Fitting an antibody to a charged strand on a recombinase

A surface that mixes charges, nonpolar side chains and exposed backbone poses a difficult chemical problem: a binder must cover the nonpolar parts while replacing the water it strips from the polar ones. The site studied here, a strand with neighbouring helices and loops, belonged to a resolvase/invertase-type recombinase catalytic domain-containing protein from Rhodobacterales. All structures and effects on binding were computed rather than measured.

The target sequence was: MSDEIRYAVIYARSATENPAGIQAQISECKDRADGSGLQVERIFQDIGSGVEGDRPGLQSMMDFLKSRQDQKMVVVTAGLSRIARCDDLSRKIRAEFANRNAVCWYVNAHIDQQNLID

The starting antibody Fv, numbered sequentially along each chain, was: VH: QVQLKESGPGLVAPSQSLSITCTVSGLSSTYAYWNWVRQPPGKGLEWLGMIWSNGGESYNSTLKSRLSISKDNSKSQIFLKMNSLQTIDDARYYCVRIELVNDENLYWGQGTLVTVSA VL: QAVVTQESALTTSPGETVTLTCRSSTGAKIQYYDVNWVQEKPDHLFTGLIGADNNRLPGVPARFSGSLIGDKAALTITGAQTEDEAIYFCALSYRPRWVFGGGTKLTVL

This is the structural model for those sequences.
């Protein structure tokens, strides 16, 4: 096997203040990343609706992905609705991941065989 | 409050092995990675290696053959082992914890002095 | 094999504003790294000042700030105090390893 390290970041979002819900999302994403041999570099989070464009955690994540474009990164999130509640915004954000050499995984892949990765 | 304390042997004979334990207390977050860093007398800082939150390890390439980093989550301890010490390994050794969440809190231990002499 | 360059020494006076800089010699732009600033005071005491995204770490006085200026990272002390006399290191996260600059000795006279 090569010396290549595979990297991940975690993104969690709650529409309202819900520390336990955020921690549950992070724990599930961490377990998924660890089980796949990914090294988690950063954890980003937001409180706010999935239809809003002003999400400081998401923006910080986009900046980080840009700084790491030399290697493929995996964004792990609990589900597609954590990225965005509407399809148009979700597609735009996932295109921005691809522009930064990143792909998105979500924890519940067994329910959705059409996730972004597989 | 998060606190880090290194515990080491102080004096080590040439060609012997070094073991240092970093004990972590006051944890406010469960997700972090740790670095080991040393400062030789009158010199700058040298990164030795790190252990990821999932237990994966990365090392300074010039020292990799002599280093081993591990952790025991149940005891909140991080370990550094270094083989075949020589006088060039005289230094103060530090553990450094970096939290994975936004705002990345960063904590340094107070360091432990290691002297290699007969 | 990145080399991180800092000024070797700077002198300032109490109340003055001083800026310390940090850059990578590999030609990579500094904004592509996580940059941390740490202070070393006598008896080898290291304190983190500025973390990733130029965030001031908890307990660090407001006179310390981090920024990007062109291709350099900068640590600015606005209104330097005599207790700020110390050695300041920048650390770049480069392909998850840390690379330290040589440190800047700041003298406050």
């Amino acid at each position: 096997m090569s010396d290549e390290i595979r990297y991940a970041v975690i993104y969690a979002r709650s529409a309202t203040e819900n520390p336990a819900g955020i921690q549950a999302q992070i724990s599930e994403c961490k377990d998924r990343a660890d089980g796949s041999g990914l090294q988690v570099e950063r954890i980003f989070q937001d409180i706010g609706s999935g239809v809003e464009g002003d999400r400081p955690g998401l923006q910080s994540m986009m900046d980080f992905l840009k700084s790491r474009q030399d290697q493929k990164m995996v964004v792990v999130t609990a589900g597609l609705s954590r990225i965005a509640r509407c399809d148009d915004l979700s597609r735009k954000i996932r295109a921005e991941f691809a522009n930064r050499n990143a792909v998105c995984w979500y924890v519940n892949a067994h329910i959705d065989q059409q996730n972004l990765i597989d | 409050q998060v606190q880090l304390k290194e515990s080491g042997p102080g004096l080590v004979a040439p060609s012997q092995s070094l073991s240092i334990t970093c004990t972590v207390s006051g944890l406010s977050s469960t997700y972090a990675y740790w670095n080991w860093v040393r400062q030789p007398p009158g010199k700058g800082l040298e990164w030795l290696g790190m252990i990821w939150s999932n237990g994966g390890e990365s090392y300074n390439s010039t020292l990799k053959s002599r280093l081993s980093i591990s952790k025991d989550n149940s005891k909140s301890q991080i370990f550094l082992k270094m083989n075949s010490l020589q006088t060039i390994d005289d230094a103060r050794y530090y553990c450094v914890r970096i939290e994975l969440v936004n705002d990345e809190n960063l904590y340094w231990g107070q360091g432990t002095l290691v002297t290699v002499s007969a | 094999q990145a080399v991180v360059t800092q000024e070797s020494a700077l002198t300032t006076s109490p109340g003055e504003t001083v800026t310390l800089t940090c850059r990578s010699s590999t030609g990579a732009k500094i904004q592509y790294y996580d940059v941390n600033w740490v202070q070393e005071k006598p008896d080898h005491l290291f304190t983190g000042l500025i973390g990733a995204d130029n965030n001031r770490l908890p307990g660090v006085p407001a006179r310390f700030s981090g920024s990007l200026i062109g291709d350099k990272a900068a640590l600015t002390i606005t209104g330097a105090q005599t207790e700020d006399e110390a050695i300041y290191f920048c650390a770049l996260s480069y392909r998850p390893r840390w690379v330290f600059g040589g440190g800047t000795k700041l003298t406050v006279l």

Each step applied its swaps to the incumbent, the best design so far.

Heavy-chain N102T with light-chain R95V was predicted to weaken binding greatly. In CDR-H3, N102 had paired backbone to backbone with target I43 and rested against F44, while R95 in CDR-L3 had grazed target Y7 and Q71. No reliable complex emerged, leaving the cause unresolved.

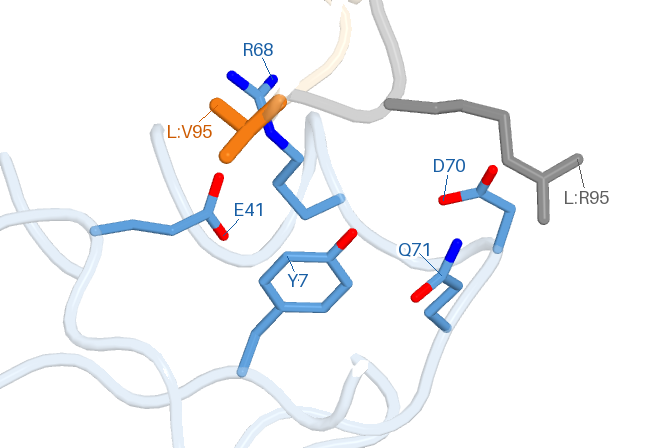
Light-chain R95V is laid onto the earlier pose, with the old side chain gray, the new one orange, and target Y7, E41, R68, D70 and Q71 blue. Only one of the repeated predictions is pictured each time, with dashes for its possible hydrogen bonds; the text counts only contacts that most of the models share.

The modelled outcome of heavy-chain Y31V with light-chain P96N was a large loss of engagement. Y31 in CDR-H1 had covered target I26, K30 and I43, whereas P96 had only brushed target Y7. Valine may have been too short to span that patch, although the variant's placement was uncertain.

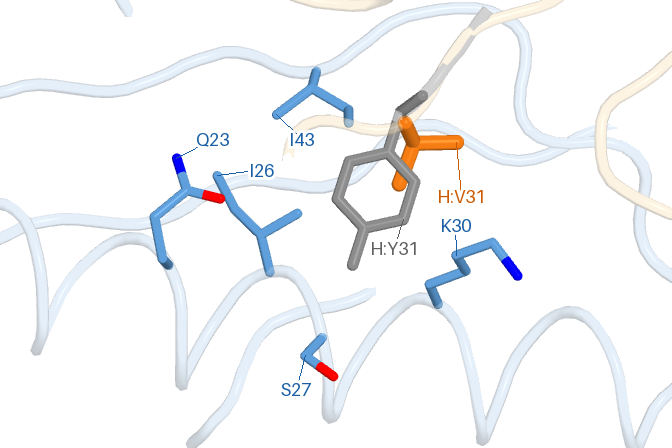
Heavy-chain Y31V is shown with target Q23, I26, S27, K30 and I43.

The predicted affinity conferred by heavy-chain Y33R with light-chain R95L trailed that of the incumbent. Both replaced marginal contacts: the arginine hydrogen-bonded to the backbone of target E41, and the leucine lay against target Y7 and E41. Heavy-chain V101 also gained packing on target I43, but heavy-chain W52 and N102 lost theirs on target E41 and F44, respectively, perhaps outweighing the gains.

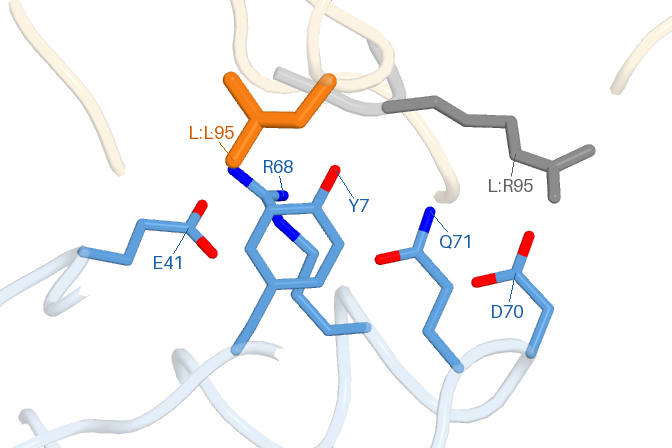
Light-chain R95L is shown with target Y7, E41, R68, D70 and Q71.

It seemed that heavy-chain Y33N/L100N, when modelled in the incumbent, was highly unfavorable to binding. Y33 had scarcely reached target E41, but L100 had nestled against target V40 and I43 and bonded to the latter's backbone. No dependable pose resulted; polar asparagine plausibly suited those nonpolar neighbours poorly.

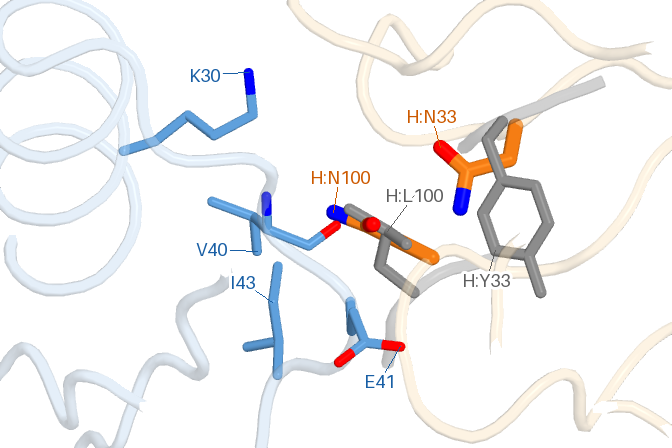
Heavy-chain Y33N/L100N is laid onto the earlier pose beside target K30, V40, E41 and I43.

Heavy-chain W52Y with light-chain A52F sharply weakened computed binding to the target. The CDR-H2 tryptophan had spread across target Y7, Q39 and E41, and the CDR-L2 alanine had just reached target R42. Reduced coverage or crowding near R42 could have been responsible, but no trustworthy structure distinguished them.

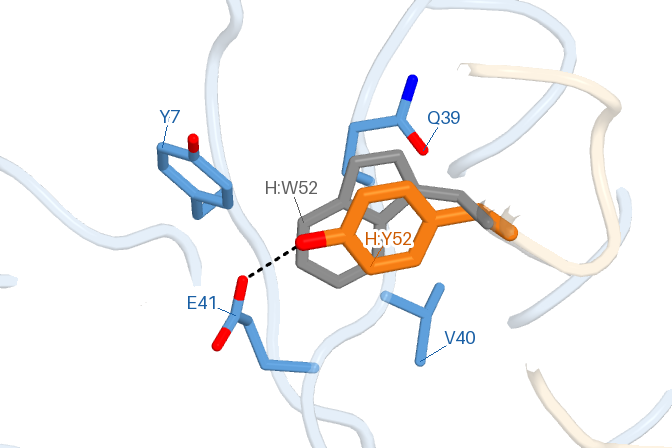
Heavy-chain W52Y is shown with target Y7, Q39, V40 and E41.

Heavy-chain Y33F/G56P was predicted to weaken binding severely. The original residues had only skimmed target E41 and Q39, respectively, and the variant found no convincing pose. The contacts did not explain this, though proline may have forbidden a loop shape that glycine allowed.

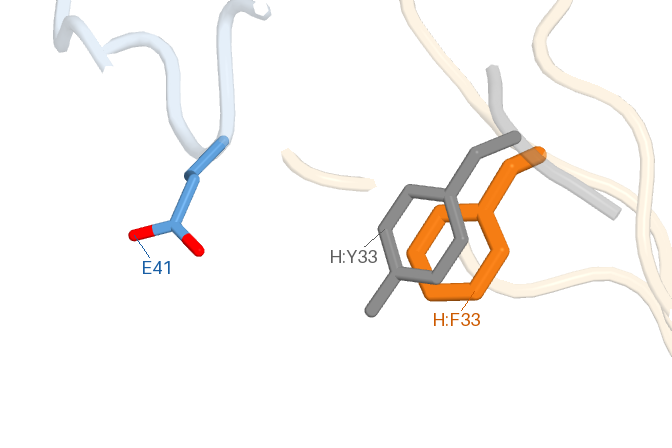
Heavy-chain Y33F is shown with target E41.

The computed outcome of heavy-chain S53G/S58Y for engagement was a large loss. S53 had hydrogen-bonded to target K30, and S58 had lightly touched target I5. Glycine removed a hydroxyl and tyrosine added bulk, but the complex was too uncertain to show which mattered.

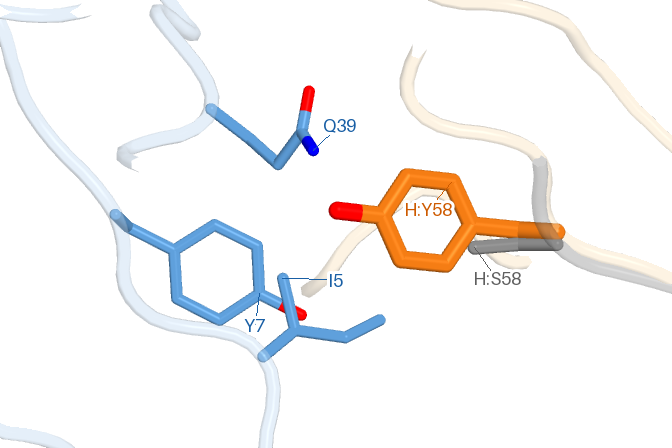
Heavy-chain S58Y is laid onto the earlier pose beside target I5, Y7 and Q39.

The predicted affinity conferred by heavy-chain Y33R with light-chain Y32N far exceeded that of the incumbent, and both swaps were carried forward. R33 again turned a glancing contact into a hydrogen bond with the backbone of target E41, and heavy-chain V101 again met target I43. In CDR-L1, the tyrosine's packing on target S67 gave way to faint asparagine contact with R68, while heavy-chain N102 lost its hold on target I43 and F44.

Arginine is a long hydrogen-bond donor, well suited to reaching a backbone carbonyl. Yet the same bond had accompanied a loss alongside light-chain R95L, so the partner swap apparently mattered, and the contacts did not fully explain the gain.

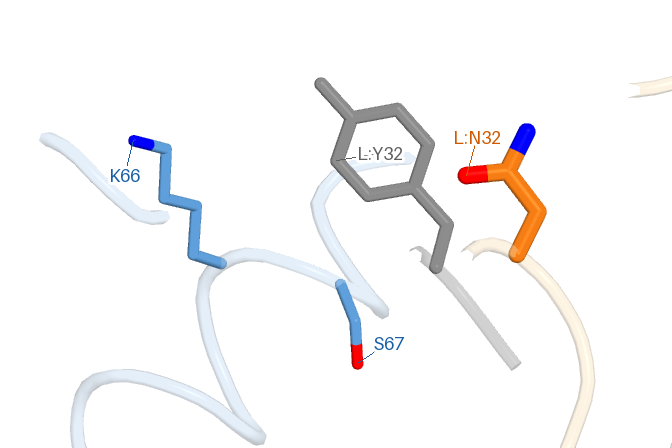
Light-chain Y32N is shown with target K66 and S67.

It seemed that heavy-chain N54D with light-chain D53S, placed in the new incumbent, was very unfavorable to predicted binding. N54 had rested on target D34 and hydrogen-bonded to Q39, and D53 had formed a salt bridge with target R42. Although no firm pose emerged, setting one acid beside another and depriving R42 of a countercharge were both plausible penalties.

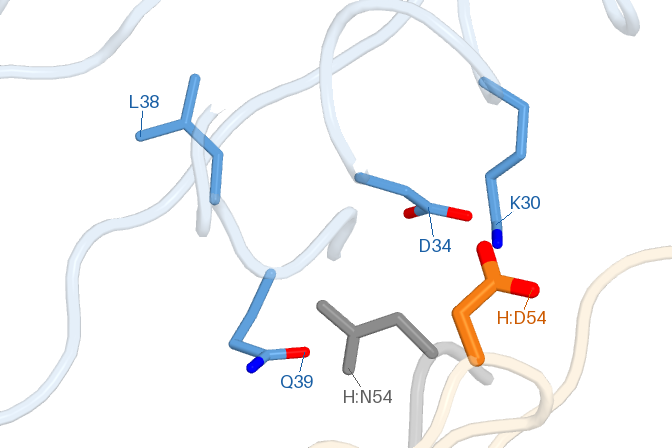
Heavy-chain N54D is laid onto the earlier pose beside target K30, D34, L38 and Q39.

Heavy-chain G56L with light-chain P96N greatly weakened modelled binding to the target. Leucine made fuller contact with target Q39, while asparagine surrendered the proline's packing on target I5. Heavy-chain N102 gained hydrogen bonds to target I43 and Q45, as did light-chain N32 to target R68. However, heavy-chain W52 lost its packing on target Y7 and heavy-chain S53 its bond to target K30, suggesting a disturbed CDR-H2.

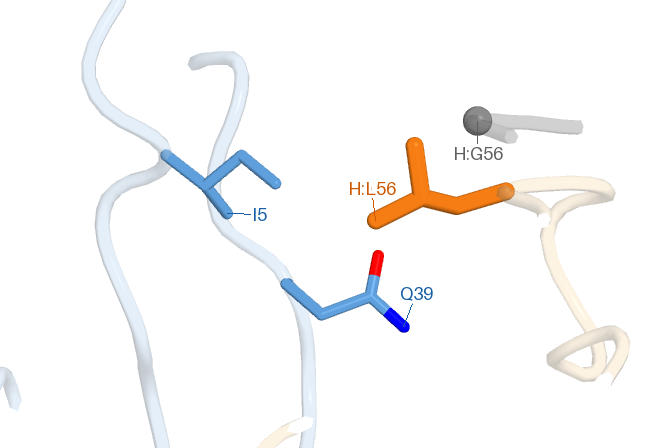
Heavy-chain G56L is shown with target I5 and Q39.

Heavy-chain Y31S/S53W was predicted to weaken binding substantially. Serine hardly reached target I26, K30 and I43, which the tyrosine had covered, and tryptophan replaced a hydrogen bond to K30 with packing. Heavy-chain T30, W52 and N54 gained hydrogen bonds to target K30, V40 and D34, respectively, while W52 lost its packing on target E41. The new polar contacts apparently could not repay those losses.

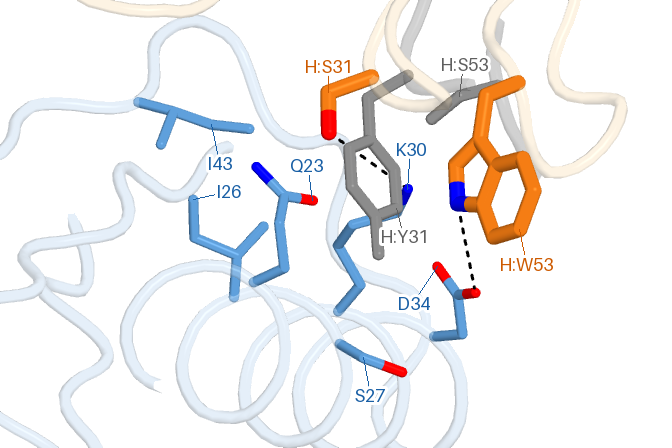
Heavy-chain Y31S/S53W is shown with target Q23, I26, S27, K30, D34 and I43.

The expected outcome of heavy-chain W52D/S53L for engagement was a steep loss. The swaps removed the ring lying on target Y7, Q39 and E41 and the serine bonded to target K30. Aspartate may also have repelled E41, though the variant could not be placed reliably.

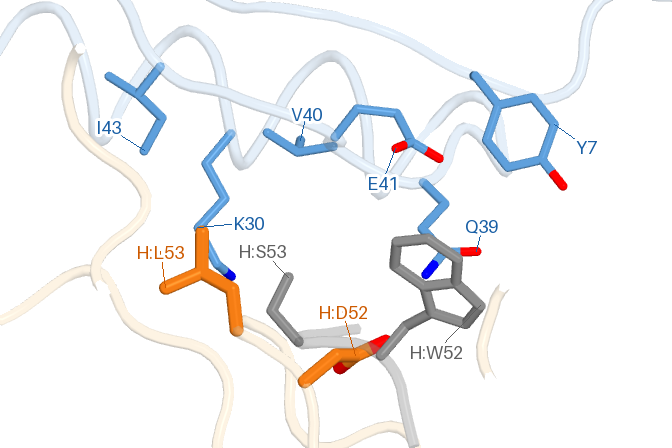
Heavy-chain W52D/S53L is shown with target Y7, K30, Q39, V40, E41 and I43.

The computed affinity conferred by heavy-chain W52T with light-chain D34Y fell far behind that of the incumbent. Threonine lacked the tryptophan's broad packing surface, and tyrosine could not reproduce the aspartate's salt bridge with target R68. Either loss might have explained why no credible complex formed.

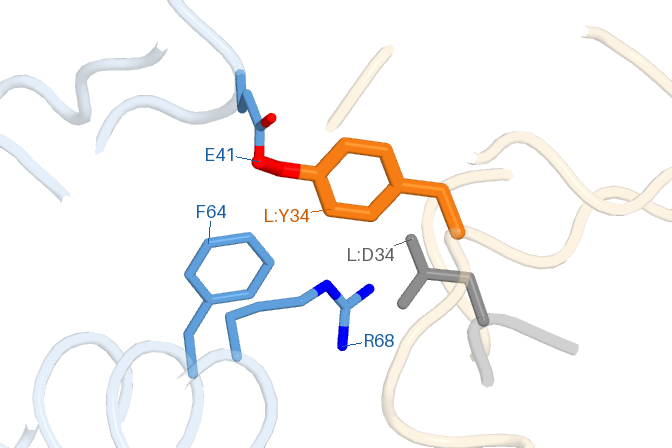
Light-chain D34Y is shown with target E41, F64 and R68.

It seemed that heavy-chain G56R with light-chain P96G was largely inconsequential for predicted binding, and neither was kept. Arginine only brushed target Q39, as its predecessor had, along with I5. Glycine traded the proline's packing on target I5 for slight contact with E41. New contacts from light-chain N32 and Y94 to target R68, and from Y94 to target D70, may have compensated.

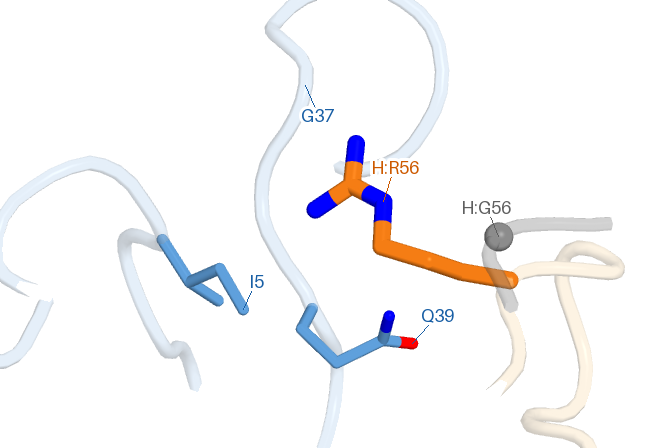
Heavy-chain G56R is shown with target I5, G37 and Q39.

Heavy-chain D103P with light-chain Q31A strengthened predicted binding to the target, and both were retained. Before and after, heavy-chain position 103 made no persistent contact and light-chain position 31 merely grazed target S67. Heavy-chain N102, however, recovered its backbone pairing with target I43 and packing on F44, and added a hydrogen bond to R42. Proline may have steadied CDR-H3 against the strand, though neither swap was tested alone.

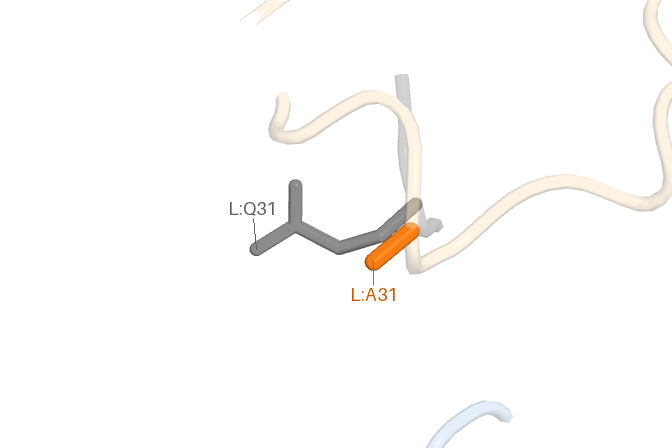
Light-chain Q31A is shown, with no target residue near enough to be drawn.

The best design overall combined heavy-chain Y33R/D103P with light-chain Q31A/Y32N. It had a confidently modelled interface and was predicted to bind far better than the start.

Its sequence was: VH: QVQLKESGPGLVAPSQSLSITCTVSGLSSTYARWNWVRQPPGKGLEWLGMIWSNGGESYNSTLKSRLSISKDNSKSQIFLKMNSLQTIDDARYYCVRIELVNPENLYWGQGTLVTVSA VL: QAVVTQESALTTSPGETVTLTCRSSTGAKIANYDVNWVQEKPDHLFTGLIGADNNRLPGVPARFSGSLIGDKAALTITGAQTEDEAIYFCALSYRPRWVFGGGTKLTVL

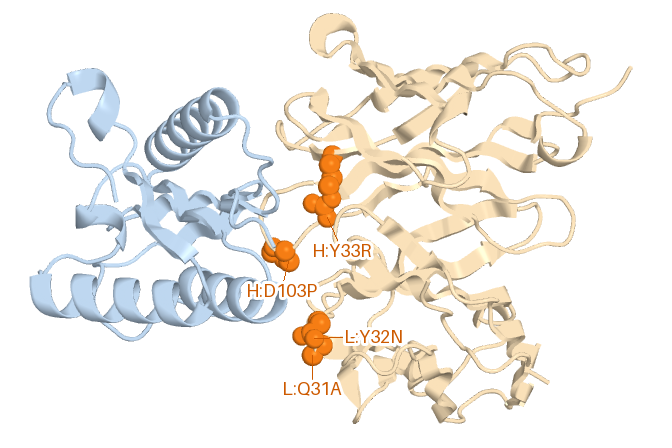
The whole final complex is shown with the target pale blue, the binder pale orange, and side chains differing from the start as orange spheres.

Although paired swaps left individual contributions uncertain, the predictions favored a CDR-H3 lying along the target strand, with nonpolar heavy-chain L100 and V101 against target I43, and the backbones of L100 and N102 bonded to it. They favored broad aromatics at heavy-chain 31 and 52, small neutral hydrogen-bonding residues at 53 and 54, and acids at heavy-chain 104 and light-chain 34 and 53 facing the target's R42 and R68 patch. Heavy-chain R33 was favored together with light-chain N32, and heavy-chain P103 with light-chain A31. The predictions went against designs that shrank those aromatics, made heavy-chain 100 polar, removed the light-chain countercharges, or placed acids beside target D34 or E41.